# Reshaping a nanobody against a ribosomal protein acetyltransferase

The target is the 30S ribosomal protein S5 alanine N-acetyltransferase from Lachnospiraceae. The site combines a helical face with neighbouring strands and loops, including the chain's proline-containing tail.

Target sequence: MFTEFSTDRLILKVLDPNWAPEVLEFYINNRDFFEPWEPDRDKLFYTIDYQGKMLYYDYLAYEKGAQIRFYIFLKNNPHKPIGTVSFHNIVHGIFQSCTLGYKIDHNYTRNGYCLEAVQYACMLVFTKFKLHRIEALIHTKNLPSLLFIEKAGFNREGVRASYAKLNGSWHDHACYSLITPYPD

Starting nanobody: QVQLVESGGGLVQAGGSLRLSCAASGRTEDIYAVGWFRQAPGKEREFVAVVLWLVGITDYAHSVKGRFTISRDNAKNTVYLQMNSLKPEDTAVYYCAVKEKGSRSGEYDYWGQGTQVTVSS

Structure prediction before any mutation:
């Protein structure tokens, strides 16, 4: 199974534990931009050991087809992660569906990198993983992400009320979907 | 909401080239993907190529990869299919189709009328 894919400007790559220092730096440098929208993190999240363990688990999950986490790199700087595109809750059989997550380094916004990565990764999921439907769940107050997901071709299906507990409170999330452009 | 007009079909010798065009009009801001499909007599319609409208990411059926190139010109709302090294097996009616953002089916939402491509040996 290939672990590296290229777009026009980017490399999407499933990383092994040897990348823990670079991945840790990515999360440290973007802490204030990511944490408002995400579950409370483990006390050890910001350590090399924790990131190495998570990369190991992500790598094994990828080999099993259970979960996908691509790290995003510029082709002209292939040693610095600038984001992620992930797919979790992969369900086969009659559903052939999953849930998309994405992150972009705050210094690399407004260049179309996240859109390029997300749209390419979604097509990989439709073709290589034979999925039919991709969902995204977005905090209803996260306006930049709401605008982004619609630009990426997703359709809003509704709101999951009180969907996730973030920073001590329960929050609604908008549910979006993208249906494969391939006949199946 | 989106209208599609194909052009550029015709008769060509084996080994030759043709360039198909698909002009889109209407609500082009709603386009997620544009595909080319083809249907030979007595066969089912088959996928040929796709381009994602905003980012230009492309993919191809195995039978045409390396010979056909799909591209887009956003300023003209037009998608092209450059067909090189044509074979008699490429003879078919070629259709362009649009899949809209948020489409709820596995089918493309709007289809052109088709343009005939005939490759003689």
């Amino acid at each position: 199974m290939f672990t590296e894919f290229s777009t026009d400007r980017l490399i999407l790559k499933v990383l092994d534990p040897n990348w823990a220092p670079e991945v840790l730096e990515f999360y440290i440098n973007n802490r204030d931009f990511f944490e408002p929208w995400e579950p409370d993190r483990d006390k050890l999240f910001y350590t090399i050991d924790y990131q190495g363990k998570m990369l190991y688990y992500d790598y094994l999950a990828y080999e099993k087809g259970a979960q996908i986490r691509f790290y995003i790199f510029l082709k002209n700087n292939p040693h610095k992660p600038i984001g992620t595109v992930s797919f979790h809750n992969i369900v086969h059989g009659i559903f052939q569906s999953c849930t998309l997550g994405y992150k972009i380094d705050h210094n690399y916004t407004r260049n179309g990198y996240c859109l390029e990565a997300v749209q390419y990764a979604c097509m990989l999921v439709f073709t290589k993983f034979k999925l039919h439907r991709i969902e995204a769940l977005i905090h209803t107050k996260n306006l930049p992400s709401l605008l982004f997901i619609e630009k990426a071709g997703f359709n809003r299906e509704g709101v999951r009320a009180s969907y996730a507990k973030l920073n001590g409170s329960w929050h609604d999330h908008a549910c979006y979907s993208l249906i494969t452009p391939y006949p199946d | 909401q989106v209208q599609l007009v194909e052009s550029g079909g015709g008769l060509v010798q084996a080994g030759g080239s043709l360039r198909l065009s698909c002009a889109a009009s209407g609500r082009t801001e709603d386009i997620y993907a544009v595909g080319w499909f083809r249907q030979a007599p007595g066969k089912e319609r088959e996928f040929v190529a796709v381009v994602l409208w905003l980012v230009g990411i492309t993919d191809y059926a195995h039978s045409v990869k390396g010979r056909f190139t799909i591209s887009r010109d956003n300023a003209k709302n037009t998608v092209y299919l450059q067909m090189n090294s044509l074979k008699p097996e490429d003879t078919a009616v070629y259709y362009c189709a649009v899949k809209e953002k948020g489409s709820r089916s596995g089918e493309y939402d709007y289809w052109g009328q088709g343009t005939q491509v005939t490759v003689s040996s």

Every structure and binding outcome here is computed, and none is measured. Numbering is sequential along each chain, not by an antibody scheme. Each mutant is built from the incumbent, the best design so far, and all changes are in the nanobody.

## Y to F at position 32, A to P at 33, K to S at 99, Y to F at 108

Y32 in CDR1 rests on the target's L178 and P181, and A33 grazes P181. In CDR3, K99 lies against T180 and P181, while Y108 hydrogen-bonds to P181's backbone. What happens when all four change?

Predicted affinity falls sharply, and no reliable pose emerges. Losing a hydrogen bond and lysine's long reach may loosen the hold on the tail.

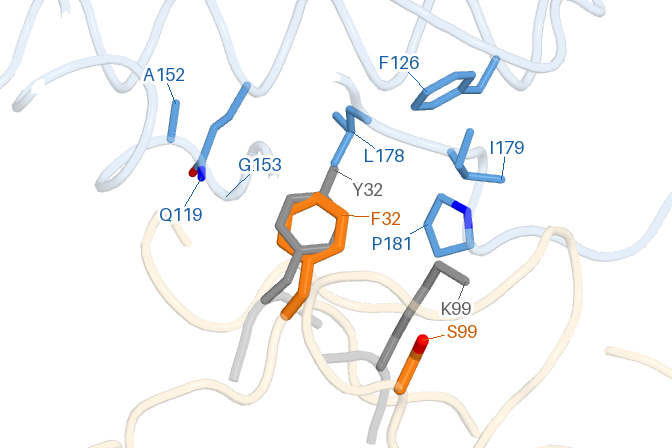
Y to F at 32 and K to S at 99 near L178 and P181, with old side chains gray, new ones orange and target residues blue. Throughout, dashed lines are the polar contacts of just the one model drawn; only those that persist from model to model count as bonds in the text.

## I to V at position 57, S to A at 103, Y to R at 108

I57 in CDR2 meets the target's Q119 and Y120, S103 brushes I179, and Y108 covers P181. Do these substitutes serve?

The mutant is predicted to bind far worse, with no dependable placement. Arginine may poorly replace an aromatic ring against proline, though the changes are not separated.

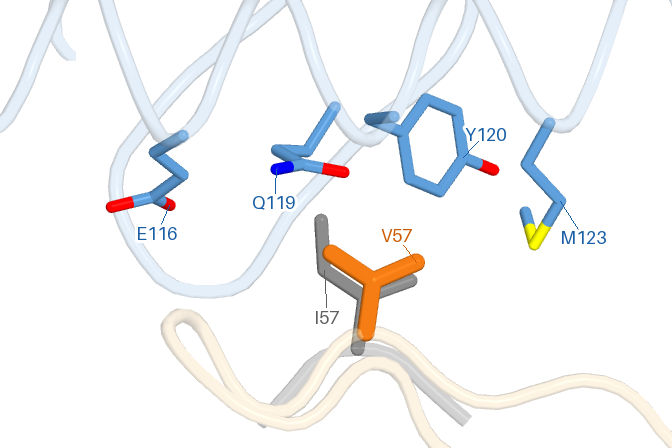
I to V at 57 beside the target's Q119 and Y120.

## V to I at position 55, G to Y at 102, R to K at 104

V55 contacts the target's L115 and Q119, G102 shares a backbone hydrogen bond with G153, and R104 skims N155, E157 and I179. How does this trio fare?

It comes out far behind in the prediction, its pose uncertain. Tyrosine may crowd the close backbone approach that glycine allows.

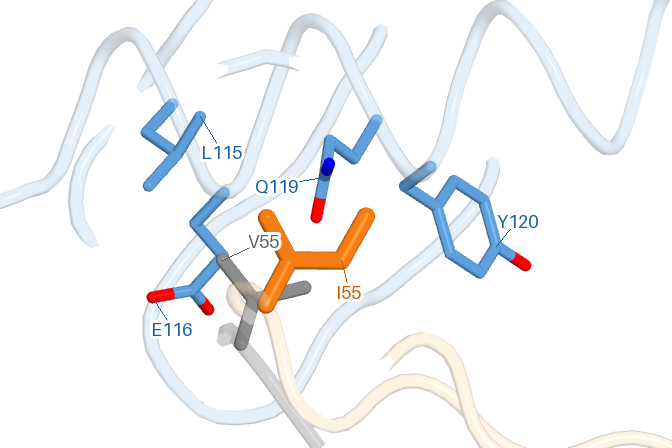
V to I at 55, overlaid on the incumbent's pose, near the target's L115 and Q119.

## L to A at position 52, R to K at 104

L52 in CDR2 presses on the target's Q119 and M123, while R104 makes only glancing contacts. What do shorter side chains do?

Predicted affinity rises, and this mutant becomes the incumbent. The nanobody shifts: A52 keeps M123, K104 meets N155, and A33 settles on P181. Y32 gains M123 and a hydrogen bond to I179's backbone, while V55 leaves L115. Trimming leucine may permit this reseating, although lysine could contribute.

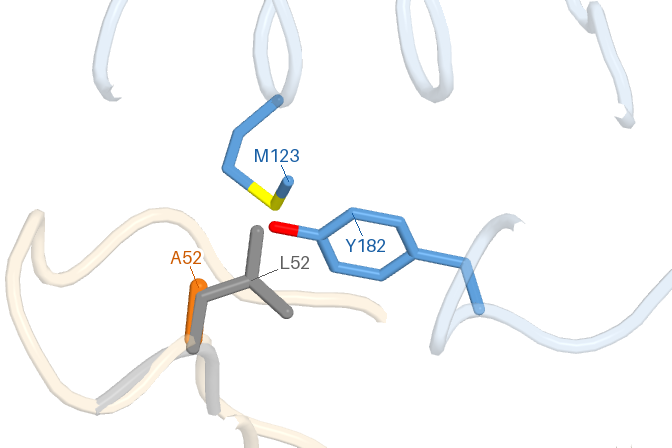
L to A at 52, with the old binder overlaid on the new pose, near the target's M123 and Y182.

## Y to E at position 32, A to R at 33, K to Y at 104

Y32 now touches the target's M123, L178, I179 and P181, with A33 on P181 and K104 on N155. How does the site receive charges in CDR1?

Predicted binding is much weaker, and the complex is poorly defined. Burying charges against such nonpolar residues is probably costly.

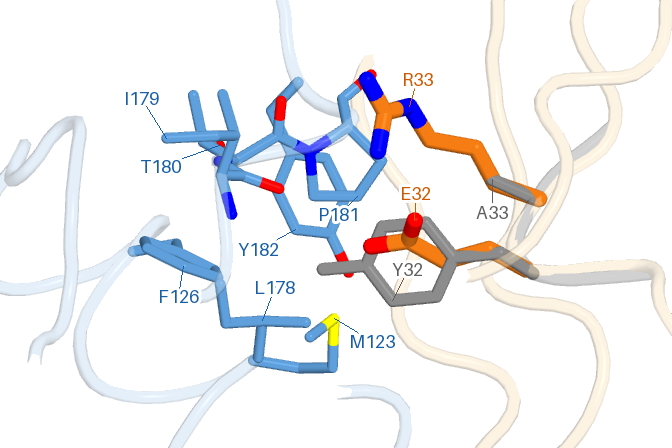
Y to E at 32 and A to R at 33, overlaid on the incumbent's pose, near the target's M123, L178 and P181.

## V to F at position 55, D to R at 59

V55 sits against the target's Q119, Y120 and M123, and D59 against Y182. What follows from enlarging both?

The mutant is expected to be a much weaker binder and finds no convincing pose. Crowding at the helix or the reversed charge beside Y182 could be responsible.

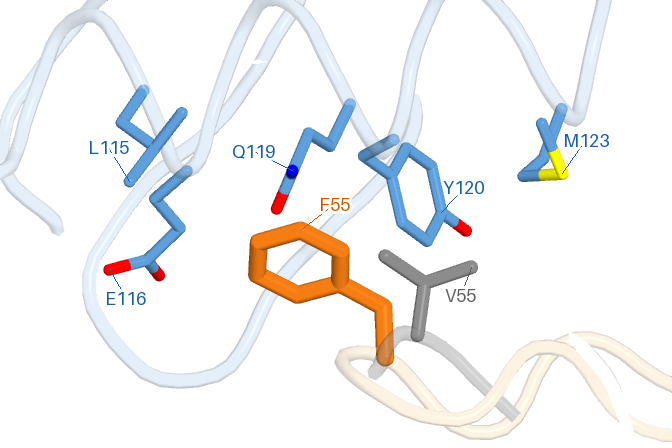
V to F at 55 beside the target's Q119, Y120 and M123.

## Y to P at position 32, A to V at 33, T to S at 58, K to G at 99

Y32, A33 and K99 all meet the target's P181, and T58 grazes Y182. What becomes of this cluster?

Predicted affinity falls steeply, leaving the placement unclear. Proline and glycine remove much contact surface and may reshape their loops.

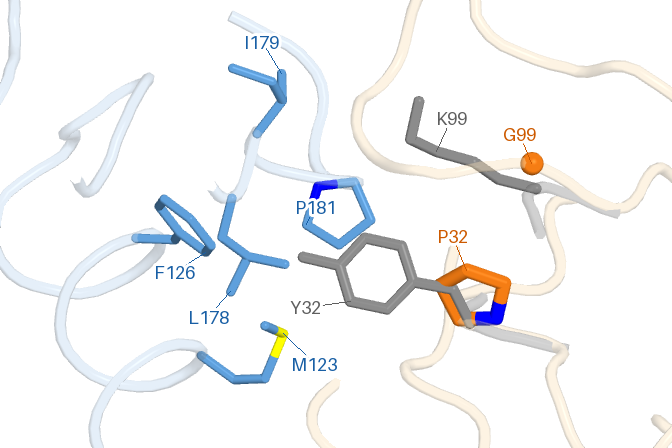
Y to P at 32 and K to G at 99, overlaid on the incumbent's pose, near the target's L178 and P181.

## L to V at position 54, G to S at 102

L54 only brushes the target's Q119, and G102 skims G153 and N155. Do these light contacts matter?

Predicted binding is about the same, so the incumbent stays. V54 still brushes Q119, and S102 brushes N155. K101 gains a backbone hydrogen bond to N155 while Y108 loses its bond to P181, perhaps an even trade.

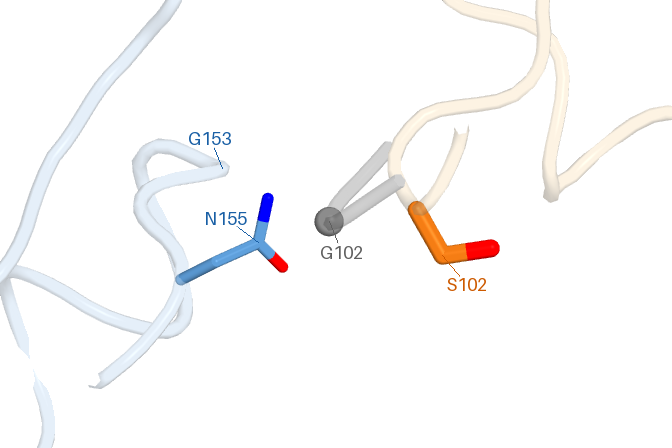
G to S at 102 near the target's G153 and N155.

## A to L at position 33, L to I at 54, V to T at 55

A33 rests on the target's P181, L54 grazes Q119, and V55 meets Q119, Y120 and M123. Which way does this combination go?

It comes out ahead in the prediction and becomes the incumbent. In a shifted pose, L33 covers P181 and I54 reaches L115 and K151. T55 lies against L115 and E116 and hydrogen-bonds to Q119. Framework F47 gains Y182, while Y32 moves toward G153 and loses its hydrogen bond. Threonine, valine-sized but with a hydroxyl, plausibly suits this partly polar helix, though the credit is shared.

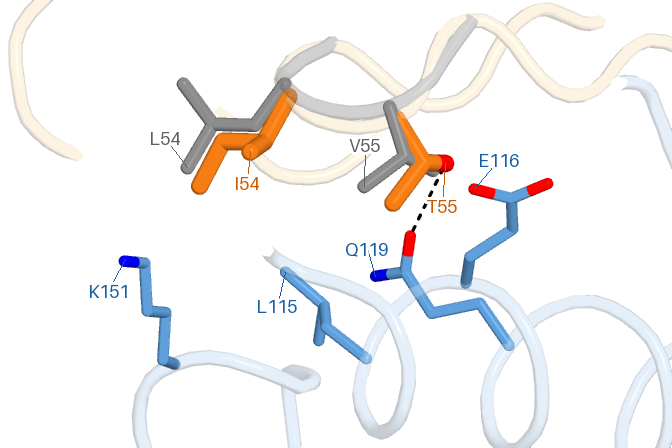
V to T at 55 and L to I at 54, with the old binder overlaid on the new pose, near the target's L115, Q119 and K151.

## L to A at position 33, S to T at 105, G to L at 106

L33 covers the target's P181, S105 brushes I179, and G106 skims I179 through P181. What if bulk moves from CDR1 to CDR3?

Predicted binding is far weaker. A33 still meets P181, T105 has no lasting contact, and L106 grazes H132 and I179. Y32 regains its earlier partners, but I54 loses L115 and F47 loses Y182. Either the smaller 33 or the larger 106 may drive this shift.

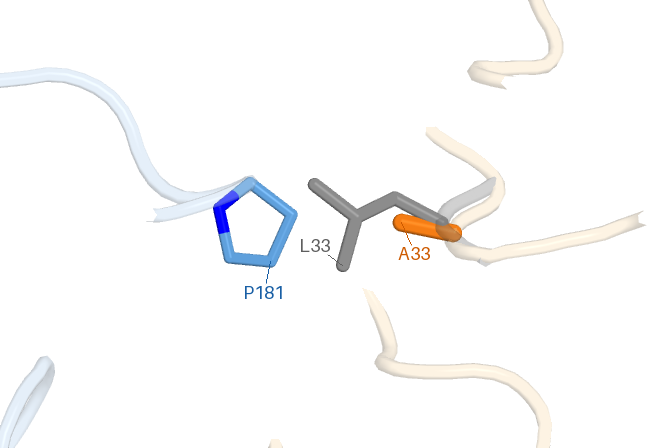
L to A at 33, with the old binder overlaid on the new pose, beside the target's P181.

## Y to H at position 32, T to K at 55

Y32 lies on the target's A152, G153 and L178, and T55 hydrogen-bonds to Q119 beside E116. Can histidine and lysine fill these roles?

This mutant is predicted to bind much worse, without a trustworthy pose. Lysine could in principle pair with E116 but may be too long, and histidine offers less nonpolar surface.

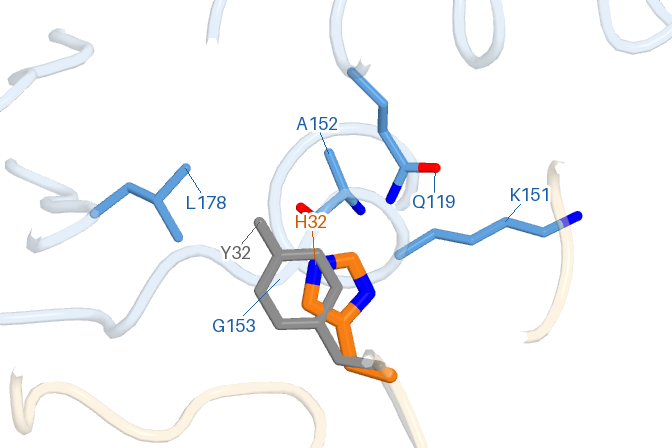
Y to H at 32, overlaid on the incumbent's pose, near the target's A152, G153 and L178.

## Y to F at position 32, A to D at 52, K to G at 104, S to L at 105

Y32 contacts the target's A152, G153 and L178. A52 skims Q119 and M123, K104 skims N155, and both K104 and S105 brush I179. Where does this set land?

It lands far behind in the prediction, with no settled pose. A charge beside nonpolar M123 is one possible cause among four.

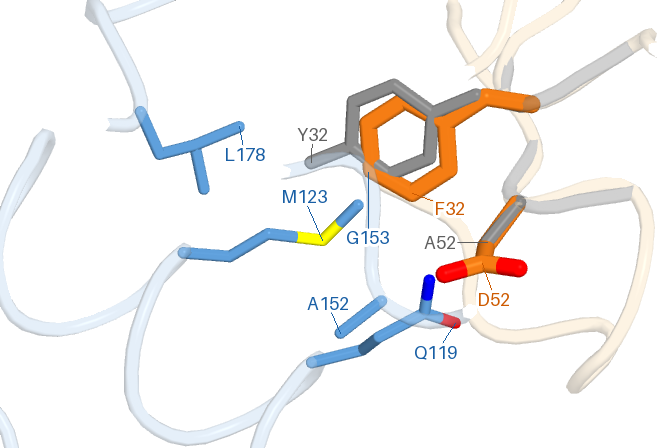
Y to F at 32 and A to D at 52, overlaid on the incumbent's pose, near the target's M123 and L178.

## Y to F at position 32, T to V at 55, D to Q at 59, K to Q at 101

Y32 meets the target's L178, T55 and D59 hydrogen-bond to Q119 and Y182, and K101 lies along K151 and G153. How much do these similar side chains alter?

Predicted affinity drops a long way, and the pose becomes unreliable. Valine cannot make threonine's hydrogen bond, and glutamine may not reproduce aspartate's.

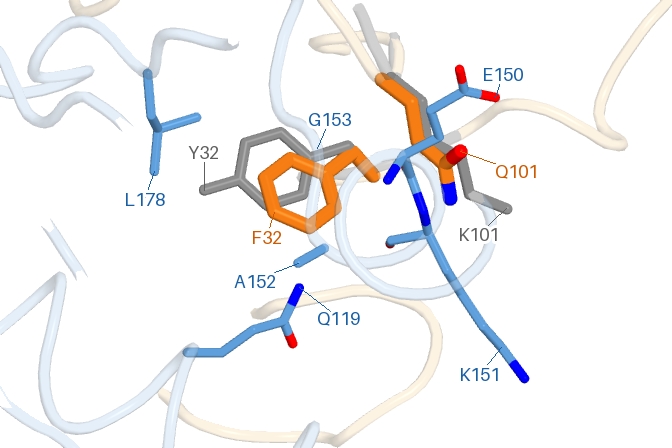
Y to F at 32 and K to Q at 101, overlaid on the incumbent's pose, near the target's K151, G153 and L178.

## D to S at position 30, S to T at 105, E to K at 107, D to E at 109

S105 grazes the target's I179, and the other three have no persistent contact. Does the periphery count?

The mutant is expected to be a stronger binder and becomes the incumbent. The changed positions gain no contacts, while I57 exchanges the target's E116 and Q119 for T7. The contacts do not explain the gain, though loop shape or reduced negative charge might.

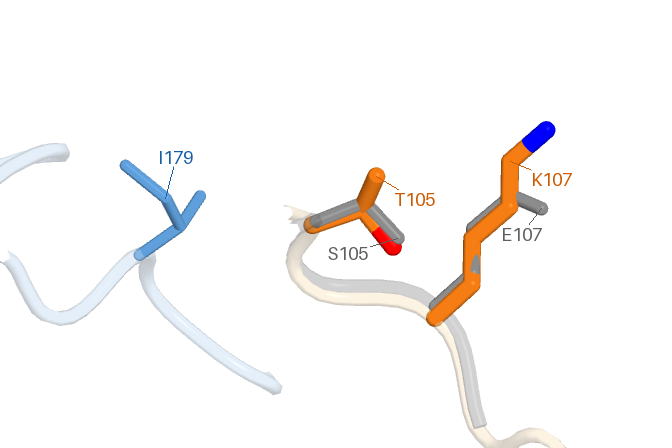
S to T at 105 and E to K at 107, with the target's I179.

## A to F at position 52, I to Y at 54

A52 skims the target's Q119 and M123, and I54 nestles against L115 and K151. What do two aromatic rings bring?

Predicted binding is much weaker, with no credible pose. The rings may be too bulky against the helices.

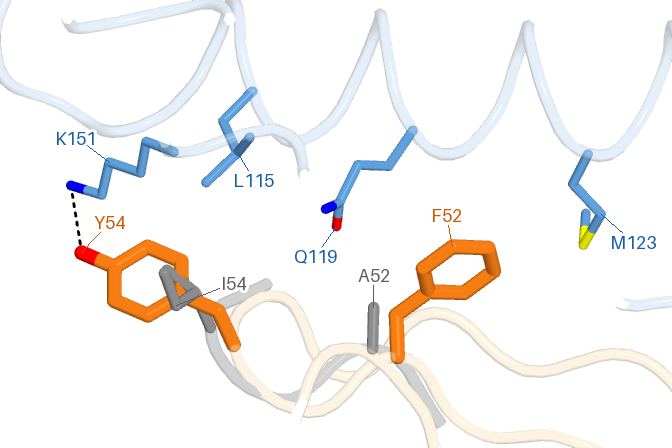
A to F at 52 and I to Y at 54 near the target's L115, M123 and K151.

## I to F at position 54, K to P at 99, K to T at 101

I54 meets the target's L115 and K151, K99 brushes I179 and P181, and K101 rests on G153. How does this grouping compare?

It is predicted to bind far worse and cannot be placed reliably. The ring may crowd the site, or proline may distort CDR3.

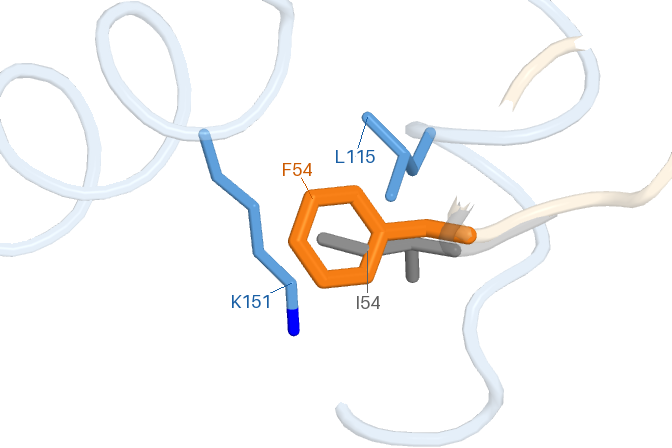
I to F at 54 between the target's L115 and K151.

## What the target wants

The best design carries S30, L33, A52, I54, T55, K104, T105, K107 and E109. It is predicted to bind far better than the start, with a confidently modelled interface.

Final nanobody: QVQLVESGGGLVQAGGSLRLSCAASGRTESIYLVGWFRQAPGKEREFVAVVAWITGITDYAHSVKGRFTISRDNAKNTVYLQMNSLKPEDTAVYYCAVKEKGSKTGKYEYWGQGTQVTVSS

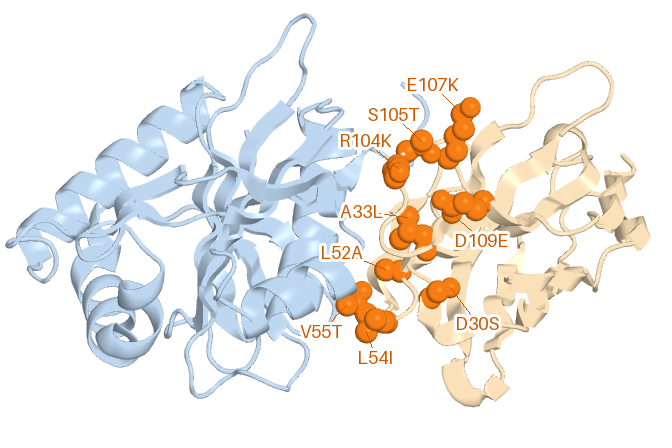
The final complex, with the target pale blue, the binder pale orange and changed side chains as orange spheres.

The predictions favor nonpolar cover for the target's tail: the nanobody's L33 and Y108 on P181, and F47 on Y182 and P183, with D59 hydrogen-bonding to Y182. Around the target's G153, they favor Y32, K101 and a small residue at 102, where glycine makes a backbone hydrogen bond.

Against the helices, they favor compact side chains: alanine at 52, isoleucine at 54 on L115 and K151, threonine at 55 bonding to Q119, and isoleucine at 57 on T7, Y120 and M123.

They disfavor aromatic rings at 52, 54 and 55, charges at 32, 33 and 52, and replacing Y32 or D59. Each of these is tested only alongside other changes, so the warnings apply most firmly to the combinations.